User: What surface of D-aminoacyl-tRNA deacylase does this 70-residue minibinder cover?

Target: MRAVVQRVDGASVVVDGETVGAIDGEGLCVLVGVTHDDTKEKAAQLARKLWSVRILHDEKSCSDLDAPLLVISQFTLYGDARKGRRPTWNAAAPGDVAEPLVDEVVAQLRALGATVATGRFGAQMRVSLTNDGPFTVLVEV

Starting binder: RRNEYGIEIESDDETLVARFEGEVVMTARKLPDGKITIEYYLNAAGYNPTFLIRDDEVQKFMGHKVPIIR

Predicted structure:
Amino acid sequence: MRAVVQRVDGASVVVDGETVGAIDGEGLCVLVGVTHDDTKEKAAQLARKLWSVRILHDEKSCSDLDAPLLVISQFTLYGDARKGRRPTWNAAAPGDVAEPLVDEVVAQLRALGATVATGRFGAQMRVSLTNDGPFTVLVEV
Amino acid sequence: RRNEYGIEIESDDETLVARFEGEVVMTARKLPDGKITIEYYLNAAGYNPTFLIRDDEVQKFMGHKVPIIR
Repeated sequence: MRAVVQRVDGASVVVDGETVGAIDGEGLCVLVGVTHDDTKEKAAQLARKLWSVRILHDEKSCSDLDAPLLVISQFTLYGDARKGRRPTWNAAAPGDVAEPLVDEVVAQLRALGATVATGRFGAQMRVSLTNDGPFTVLVEV
Repeated sequence: RRNEYGIEIESDDETLVARFEGEVVMTARKLPDGKITIEYYLNAAGYNPTFLIRDDEVQKFMGHKVPIIR
């Protein structure tokens, strides 16, 4: 399971001209990709890392500040496109596998006490954010 | 310019625009306070965002390298 994690001062997601999820102020915007070998245990592992990673201001975590997360599915994080080749998605889990596991990441974050906003699974999404740093990391489990 | 993954990146001191197969997939703009506004157009062009965010020109524009945490 992979995530692109950005430190933000606000973020939102728009689908078909409608805001479907948003966070205000300091927090994380998280793109999540699922591979075929992923499990609910890996989703729980990712959620714990997202909650505790100290990439907010003053080396604080979301758990330290009760900061919100915007969590969005992005299957293309498992795309393989080397040296001018068209992307292939062979490592990306199909939607009926991926959606429950992204939901598990969200559920585990909420069980830890996080405020979590989401996108719309499988939709074409416009994500707007202010990267506050800037600071971006990749997380793999 | 076009990176090794077929993403076209155009940037100056204040803005960056990334395209894949002619479609805009990301825009970024530096703010006076050092923050950067970003828009991602996800699932529209079928590209992997990691090839974009870890691109050397994108990292230079952003002012930091993107590490991997495992």

Advisor: It covers an exposed strand edge, target Met125 to Asn131, which pairs with the binder's fourth strand. The binder's first helix lies by target Thr76 and Leu77, and its tail follows target Pro134 to Glu140. All structures and binding outcomes here are computed predictions, not measurements.

User: In the binder's fourth strand, Gly34 grazes target Gly133 and Pro134, while Lys35 forms a salt bridge with target Asp9. Helix residue Phe51 rests on target Gly79 and Ala81. Would Gly34 to Phe, Lys35 to Leu and Phe51 to Thr outcompete the start?

Advisor: No, this variant plausibly loses by a wide margin, so the start remains the baseline, the best design so far. No reliable pose emerges. Losing the salt bridge may matter, but no replacement is isolated.

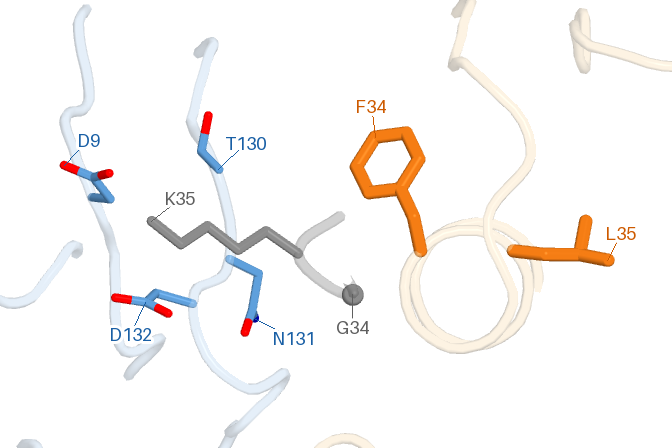
Lys35 to Leu and Gly34 to Phe, overlaid on the earlier pose near target Asp9 and Asp132, with old side chains gray, new ones orange and target residues blue. Here and below, any dashes link polar atoms that lie close in one sampled model; a bond that most other predictions lack is treated as absent in the text.

User: Binder Tyr5 touches target Ala81 and Arg82, Ile36 meets target Pro134, and Tyr40 hydrogen-bonds to target Gln6. What is expected from Tyr5 to Glu, Ile36 to Leu and Tyr40 to Phe?

Advisor: Binding is likely comparable. Glu5 makes little contact and Phe40 loses the Gln6 bond, but strand pairing survives, suggesting the hydroxyl is dispensable.

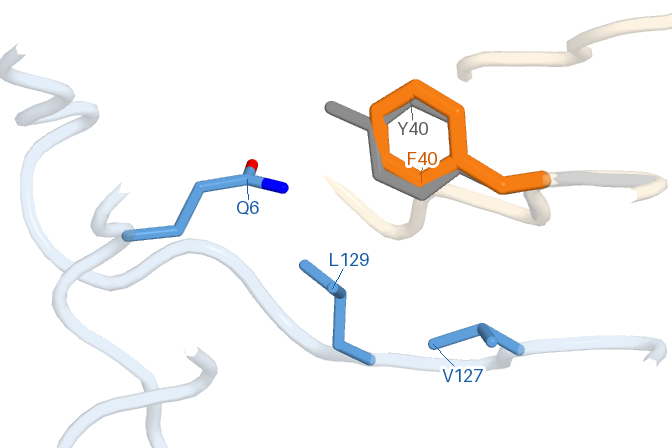
Tyr40 to Phe beside target Gln6, Val127 and Leu129.

User: Binder Thr37 skims target Leu129 and Thr130, and tail residue Val66 lies along target Thr136 to Leu138. Would Thr37 to Ala and Val66 to Pro leave binding unaffected?

Advisor: No, predicted binding rises, and both enter the baseline. Ala37 stays peripheral and Pro66 touches only target Thr136, which binder Ile53 now also reaches. Proline may stiffen the tail, though either replacement could be responsible.

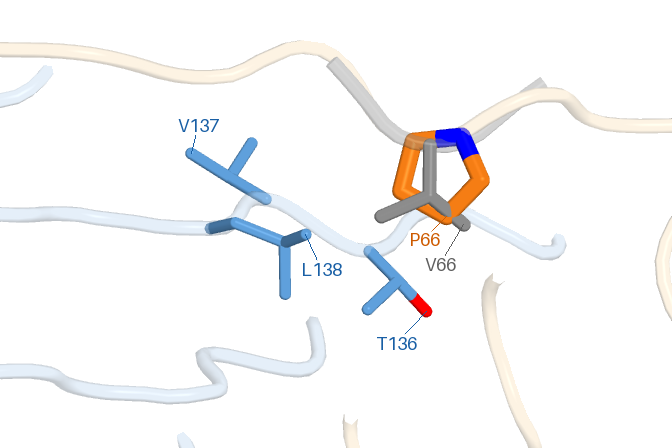
Val66 to Pro beside target Thr136, Val137 and Leu138.

User: Binder Asn43 brushes target Gln124, and terminal Arg70 forms a salt bridge with target Glu140. Would Asn43 to Glu and Arg70 to Tyr improve our hit?

Advisor: No, a setback is predicted. Glu43 rests against Gln124, but Tyr70 cannot pair with Glu140's charge, a plausible cause.

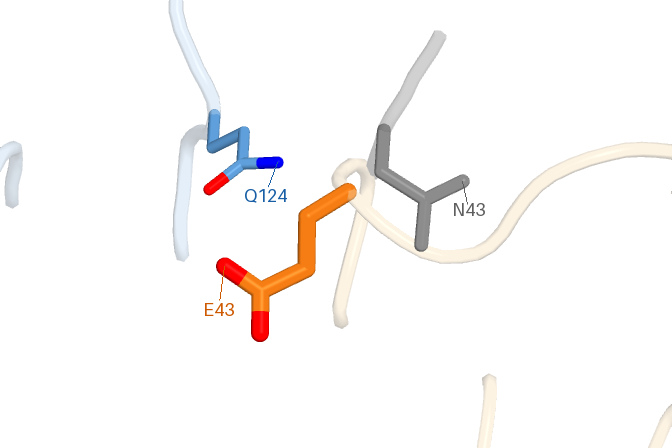
Asn43 to Glu beside target Gln124.

User: Binder Gly34 makes little contact, and helix residue Thr50 just reaches target Val4, Leu77 and Leu138. Is it correct that Gly34 to Arg with Thr50 to Ile outperforms the baseline?

Advisor: No, modelled performance is on par. Arg34 bonds to the backbone of target Gly133 and Ile50 meets Leu77, perhaps offset by binder Ile53 leaving target Thr136.

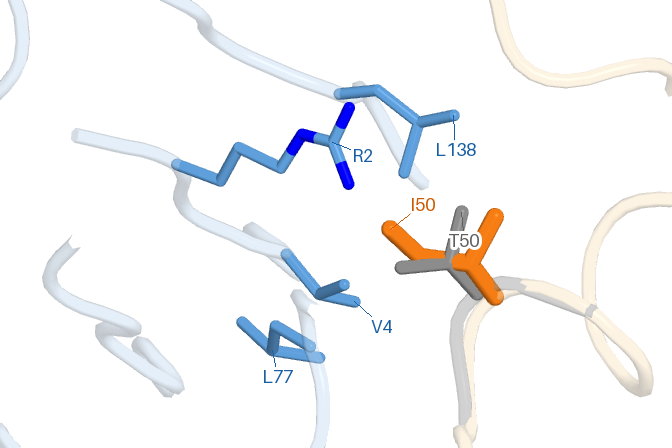
Thr50 to Ile among target Val4, Leu77 and Leu138.

User: Binder Ala37 grazes target Thr130, and Ile53 sits against target Val4 and Thr136. Does Ala37 to Asp with Ile53 to Val retain, exceed or fall short of baseline binding?

Advisor: It is predicted to retain it. Asp37 hydrogen-bonds to Thr130, possibly compensating for the shorter valine's looser fit.

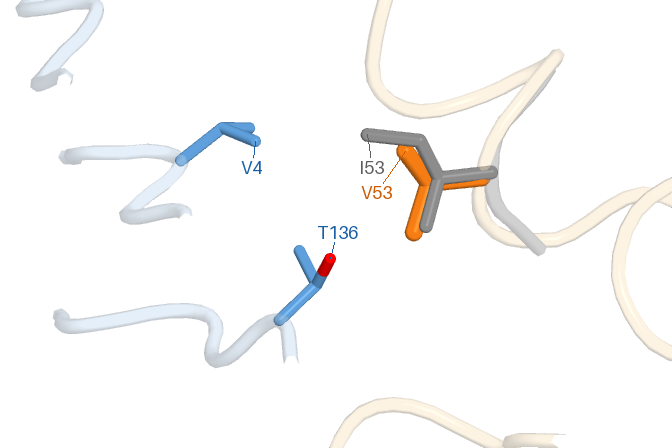
Ile53 to Val beside target Val4 and Thr136.

User: Binder Asp33 has no lasting contact, Glu39 forms a salt bridge with target Arg126, and Thr50 sits loosely. Would Asp33 to Gly, Glu39 to Asp and Thr50 to Ile outcompete the baseline?

Advisor: Plausibly not; they look evenly matched. Asp39 trades the bridge for a hydrogen bond to target Ser128, while Ile50 reaches target Leu77 and Leu138. These effects may cancel.

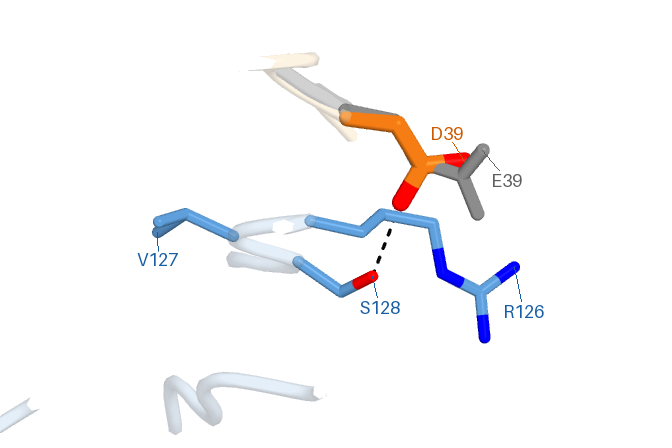
Glu39 to Asp beside target Arg126 and Ser128.

User: Binder Phe20 leans on target Pro87, loop residue Ala44 has no stable partner, and Thr50 grazes target Leu138. What is expected from Phe20 to Lys, Ala44 to Val and Thr50 to Ile?

Advisor: Binding is likely improved, and all three carry forward. Lys20 leaves the target, Val44 brushes target Gln124, and Ile50 packs against Leu138. Isoleucine suits that hydrophobic patch, but earlier variants containing it only tie, so the contacts leave the gain unexplained.

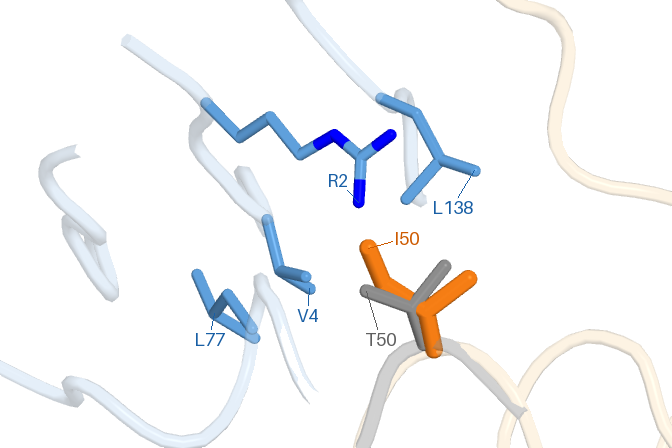
Thr50 to Ile near target Arg2, Val4, Leu77 and Leu138.

User: Binder Glu39 pairs with target Arg126, Tyr40 bonds to target Gln6, and Asn43 to the backbone of target Ala123. Would Glu39 to Leu, Tyr40 to Gln and Asn43 to Tyr leave binding unaffected?

Advisor: Yes, predicted binding is essentially unchanged. Those bonds vanish, but Gln40 keeps its backbone pairing. Leu39 against Arg126 and Tyr43 against target Gln124 and Met125 may compensate.

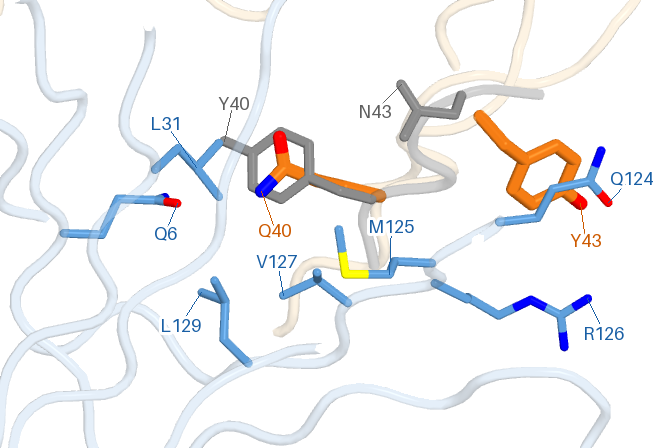
Tyr40 to Gln and Asn43 to Tyr near target Gln6, Gln124, Met125 and Val127.

User: Binder Ile38 contacts target Leu129, Glu39 pairs with target Arg126, and Ile68 contacts target Leu138. Would Ile38 to Leu, Glu39 to Gln and Ile68 to Pro improve our hit?

Advisor: No, the prediction is a setback. Leu38 keeps its contacts, but the salt bridge goes, Pro68 disengages and packing around target Pro134 loosens. Any of these could contribute.

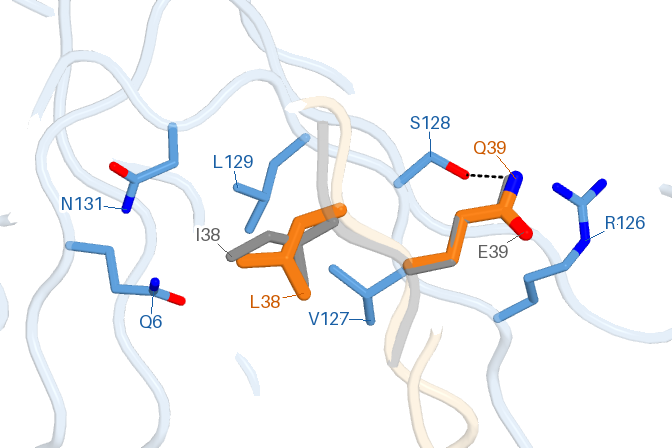
Ile38 to Leu and Glu39 to Gln beside target Arg126, Ser128 and Leu129.

User: Binder Ile36 and second-helix Met62 both touch target Pro134. Is it correct that Ile36 to Glu with Met62 to Gly outperforms the baseline?

Advisor: No, it is predicted to underperform. Both new residues hydrogen-bond to target Asn131 but leave Pro134, and binder His64 loses target Phe135 and Thr136. Polar bonds seem a poor substitute for this nonpolar cover.

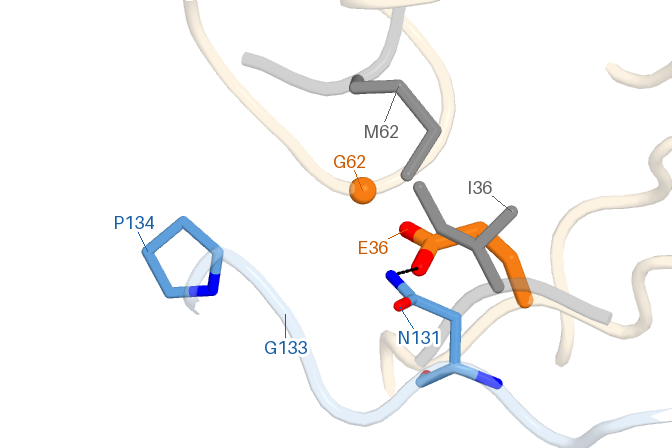
Ile36 to Glu and Met62 to Gly near target Asn131 and Pro134.

User: Binder Glu4 skims target Arg82 and Lys83, while Met62 covers target Pro134. Does Glu4 to Gln with Met62 to Ala retain, exceed or fall short of baseline binding?

Advisor: Computed binding falls short. Gln4 gains backbone bonds to target Lys83 and Gly84, but neither Ala62 nor binder Ile36 holds Pro134, again suggesting that methionine's reach matters.

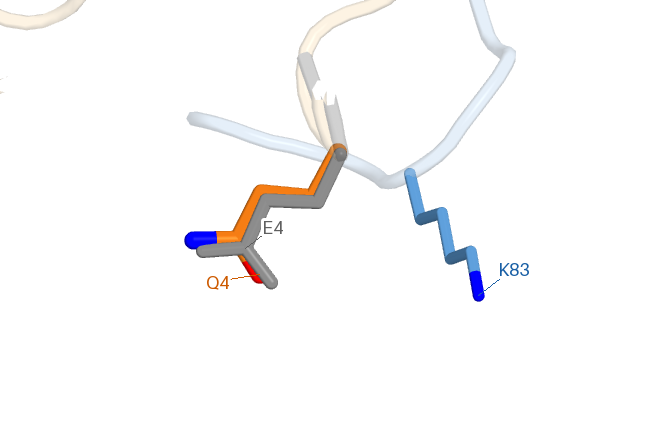
Glu4 to Gln beside target Lys83.

User: In the binder's loops, Tyr5 now grazes target Ala81, and Gly46 grazes target Pro87 and Trp89. Would Tyr5 to Leu with Gly46 to Ser outcompete the baseline?

Advisor: Plausibly not; they look level. Leu5 stays marginal, and Ser46 meets Trp89, apparently too small a gain to matter.

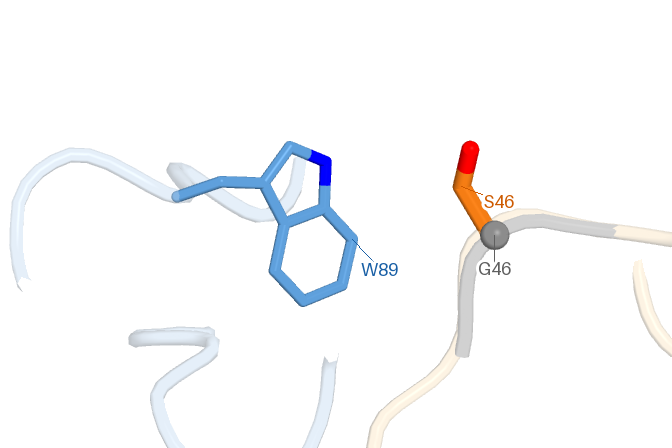
Gly46 to Ser beside target Trp89.

User: Binder Gly46 lies near target Trp89, and Phe51 now only brushes target Gly79. What is expected from Gly46 to Ala and Phe51 to Ala?

Advisor: Binding is likely comparable. Ala46 touches Trp89 and Ala51 has no lasting contact, suggesting the phenyl ring contributes little.

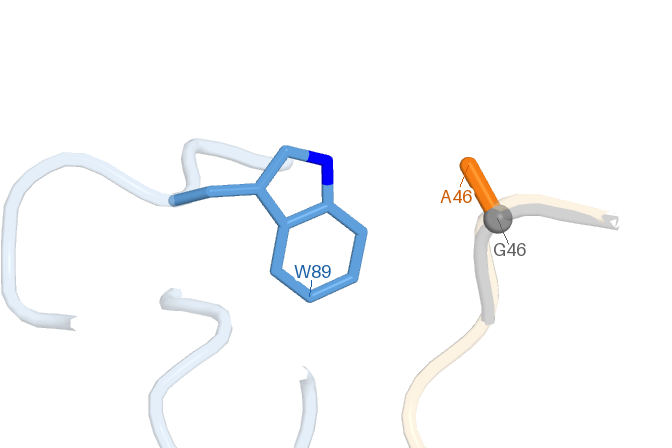
Gly46 to Ala beside target Trp89.

User: Binder Gly46 and Phe51 touch lightly, whereas His64 lies against target Pro134, Phe135 and Thr136. Would Gly46 to Val, Phe51 to Asn and His64 to Gln leave binding unaffected?

Advisor: Yes, essentially, in the predictions. Val46 meets target Trp89 and Asn51 stays marginal. Gln64 loses Pro134 but preserves histidine's hydrogen bond to the Thr136 backbone, which may suffice.

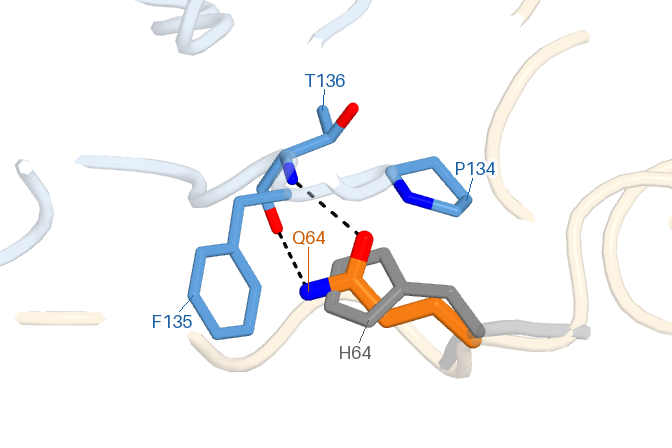
His64 to Gln beside target Pro134, Phe135 and Thr136.

User: Binder Leu31, in the third strand, skims target Thr130, and Ile38 pairs with target Leu129. Would Leu31 to Pro and Ile38 to Val improve our hit?

Advisor: No, weaker binding is expected. Pro31 loses a marginal contact and Val38 still holds Leu129, so contacts explain little. Proline may disturb its strand, or valine may fill the space less well.

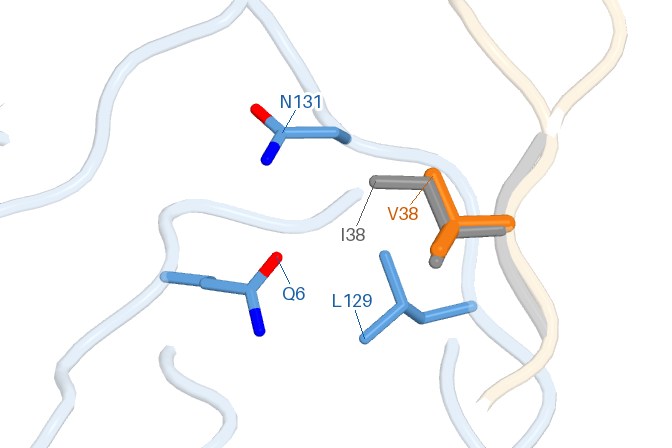
Ile38 to Val near target Gln6, Leu129 and Asn131.

User: Binder Tyr5 and Gly46 sit loosely by target Ala81 and Trp89, and Tyr47's backbone bonds to target Thr76. Is it correct that Tyr5 to Pro, Gly46 to Pro and Tyr47 to Phe outperform the baseline?

Advisor: Correct, the variant is predicted to outperform it and becomes the baseline. Pro5 disengages, Pro46 rests on Trp89, and Phe47 keeps the bond. Other residues at 46 reach Trp89 without a gain, so loop rigidity may help, though no replacement is isolated.

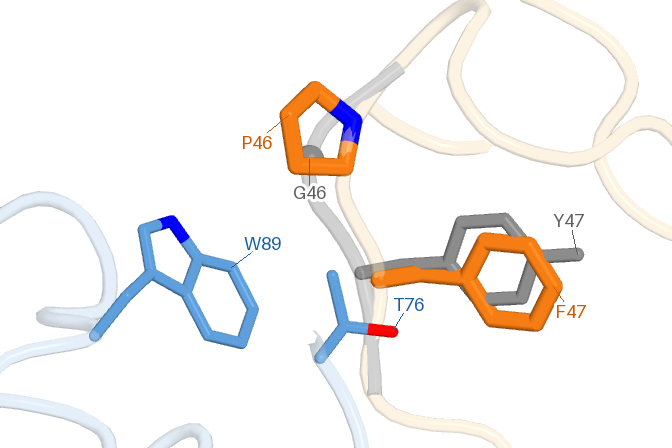
Tyr47 to Phe and Gly46 to Pro beside target Thr76 and Trp89.

User: Binder Lys35 pairs with target Asp9, Tyr40 bonds to target Gln6, and Ile53 contacts target Val4 and Leu138. Do Lys35 to Tyr, Tyr40 to Ser and Ile53 to Met retain, exceed or fall short of baseline binding?

Advisor: Predicted binding falls far short, with no dependable pose. Both variants lacking Lys35 fare this way, implicating its salt bridge, although each carries other replacements.

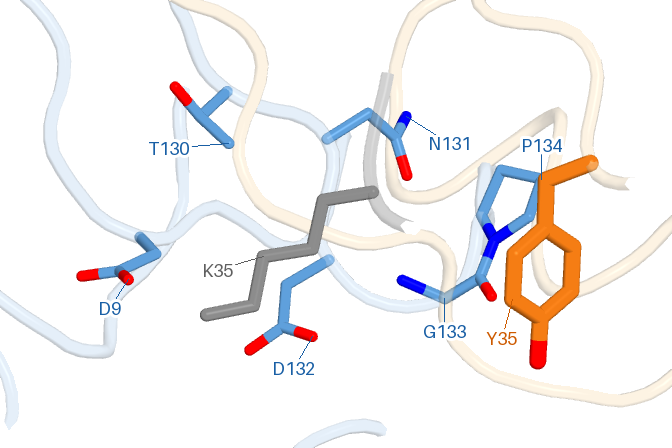
Lys35 to Tyr, overlaid on the earlier pose near target Asp9, Thr130 and Asp132.

User: Which design is best overall?

Advisor: Predicted to bind far better than the start, it carries Pro5, Lys20, Ala37, Val44, Pro46, Phe47, Ile50 and Pro66: RRNEPGIEIESDDETLVARKEGEVVMTARKLPDGKIAIEYYLNVAPFNPIFLIRDDEVQKFMGHKPPIIR

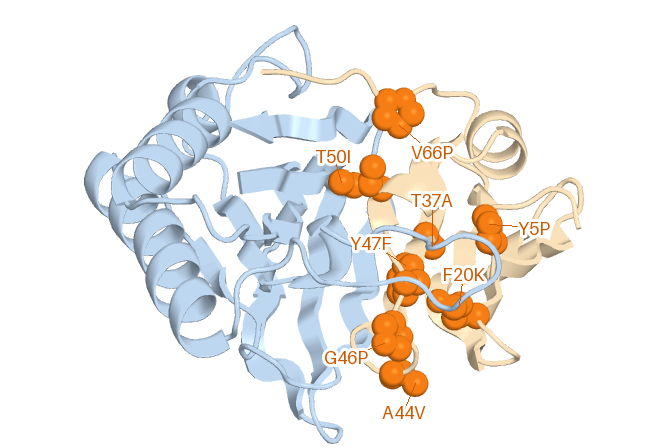
The final complex, with the target pale blue, the binder pale orange and changed side chains as orange spheres.

User: What does this target want from a binder?

Advisor: The predictions favor backbone pairing along two stretches: binder residues 36 to 42 against target Met125 to Asn131, and the tail against target Leu138 and Glu140. Between them, binder Asn48 hydrogen-bonds to the backbone around target Thr76. They favor positive charges at binder 35 and 70, facing target Asp9 and Glu140, and nonpolar bulk at 36 and 62 over target Pro134. The best model also has Ile38 on target Leu129, hydrophobic residues at 50, 53 and 68 around target Leu138, and prolines at 46 and 66.

Binder positions 5, 39, 40 and 51 tolerate some variety. The predictions argue against removing either positive charge, shrinking Met62, or placing proline at binder 31 or 68, though each warning is inferred from variants with several replacements.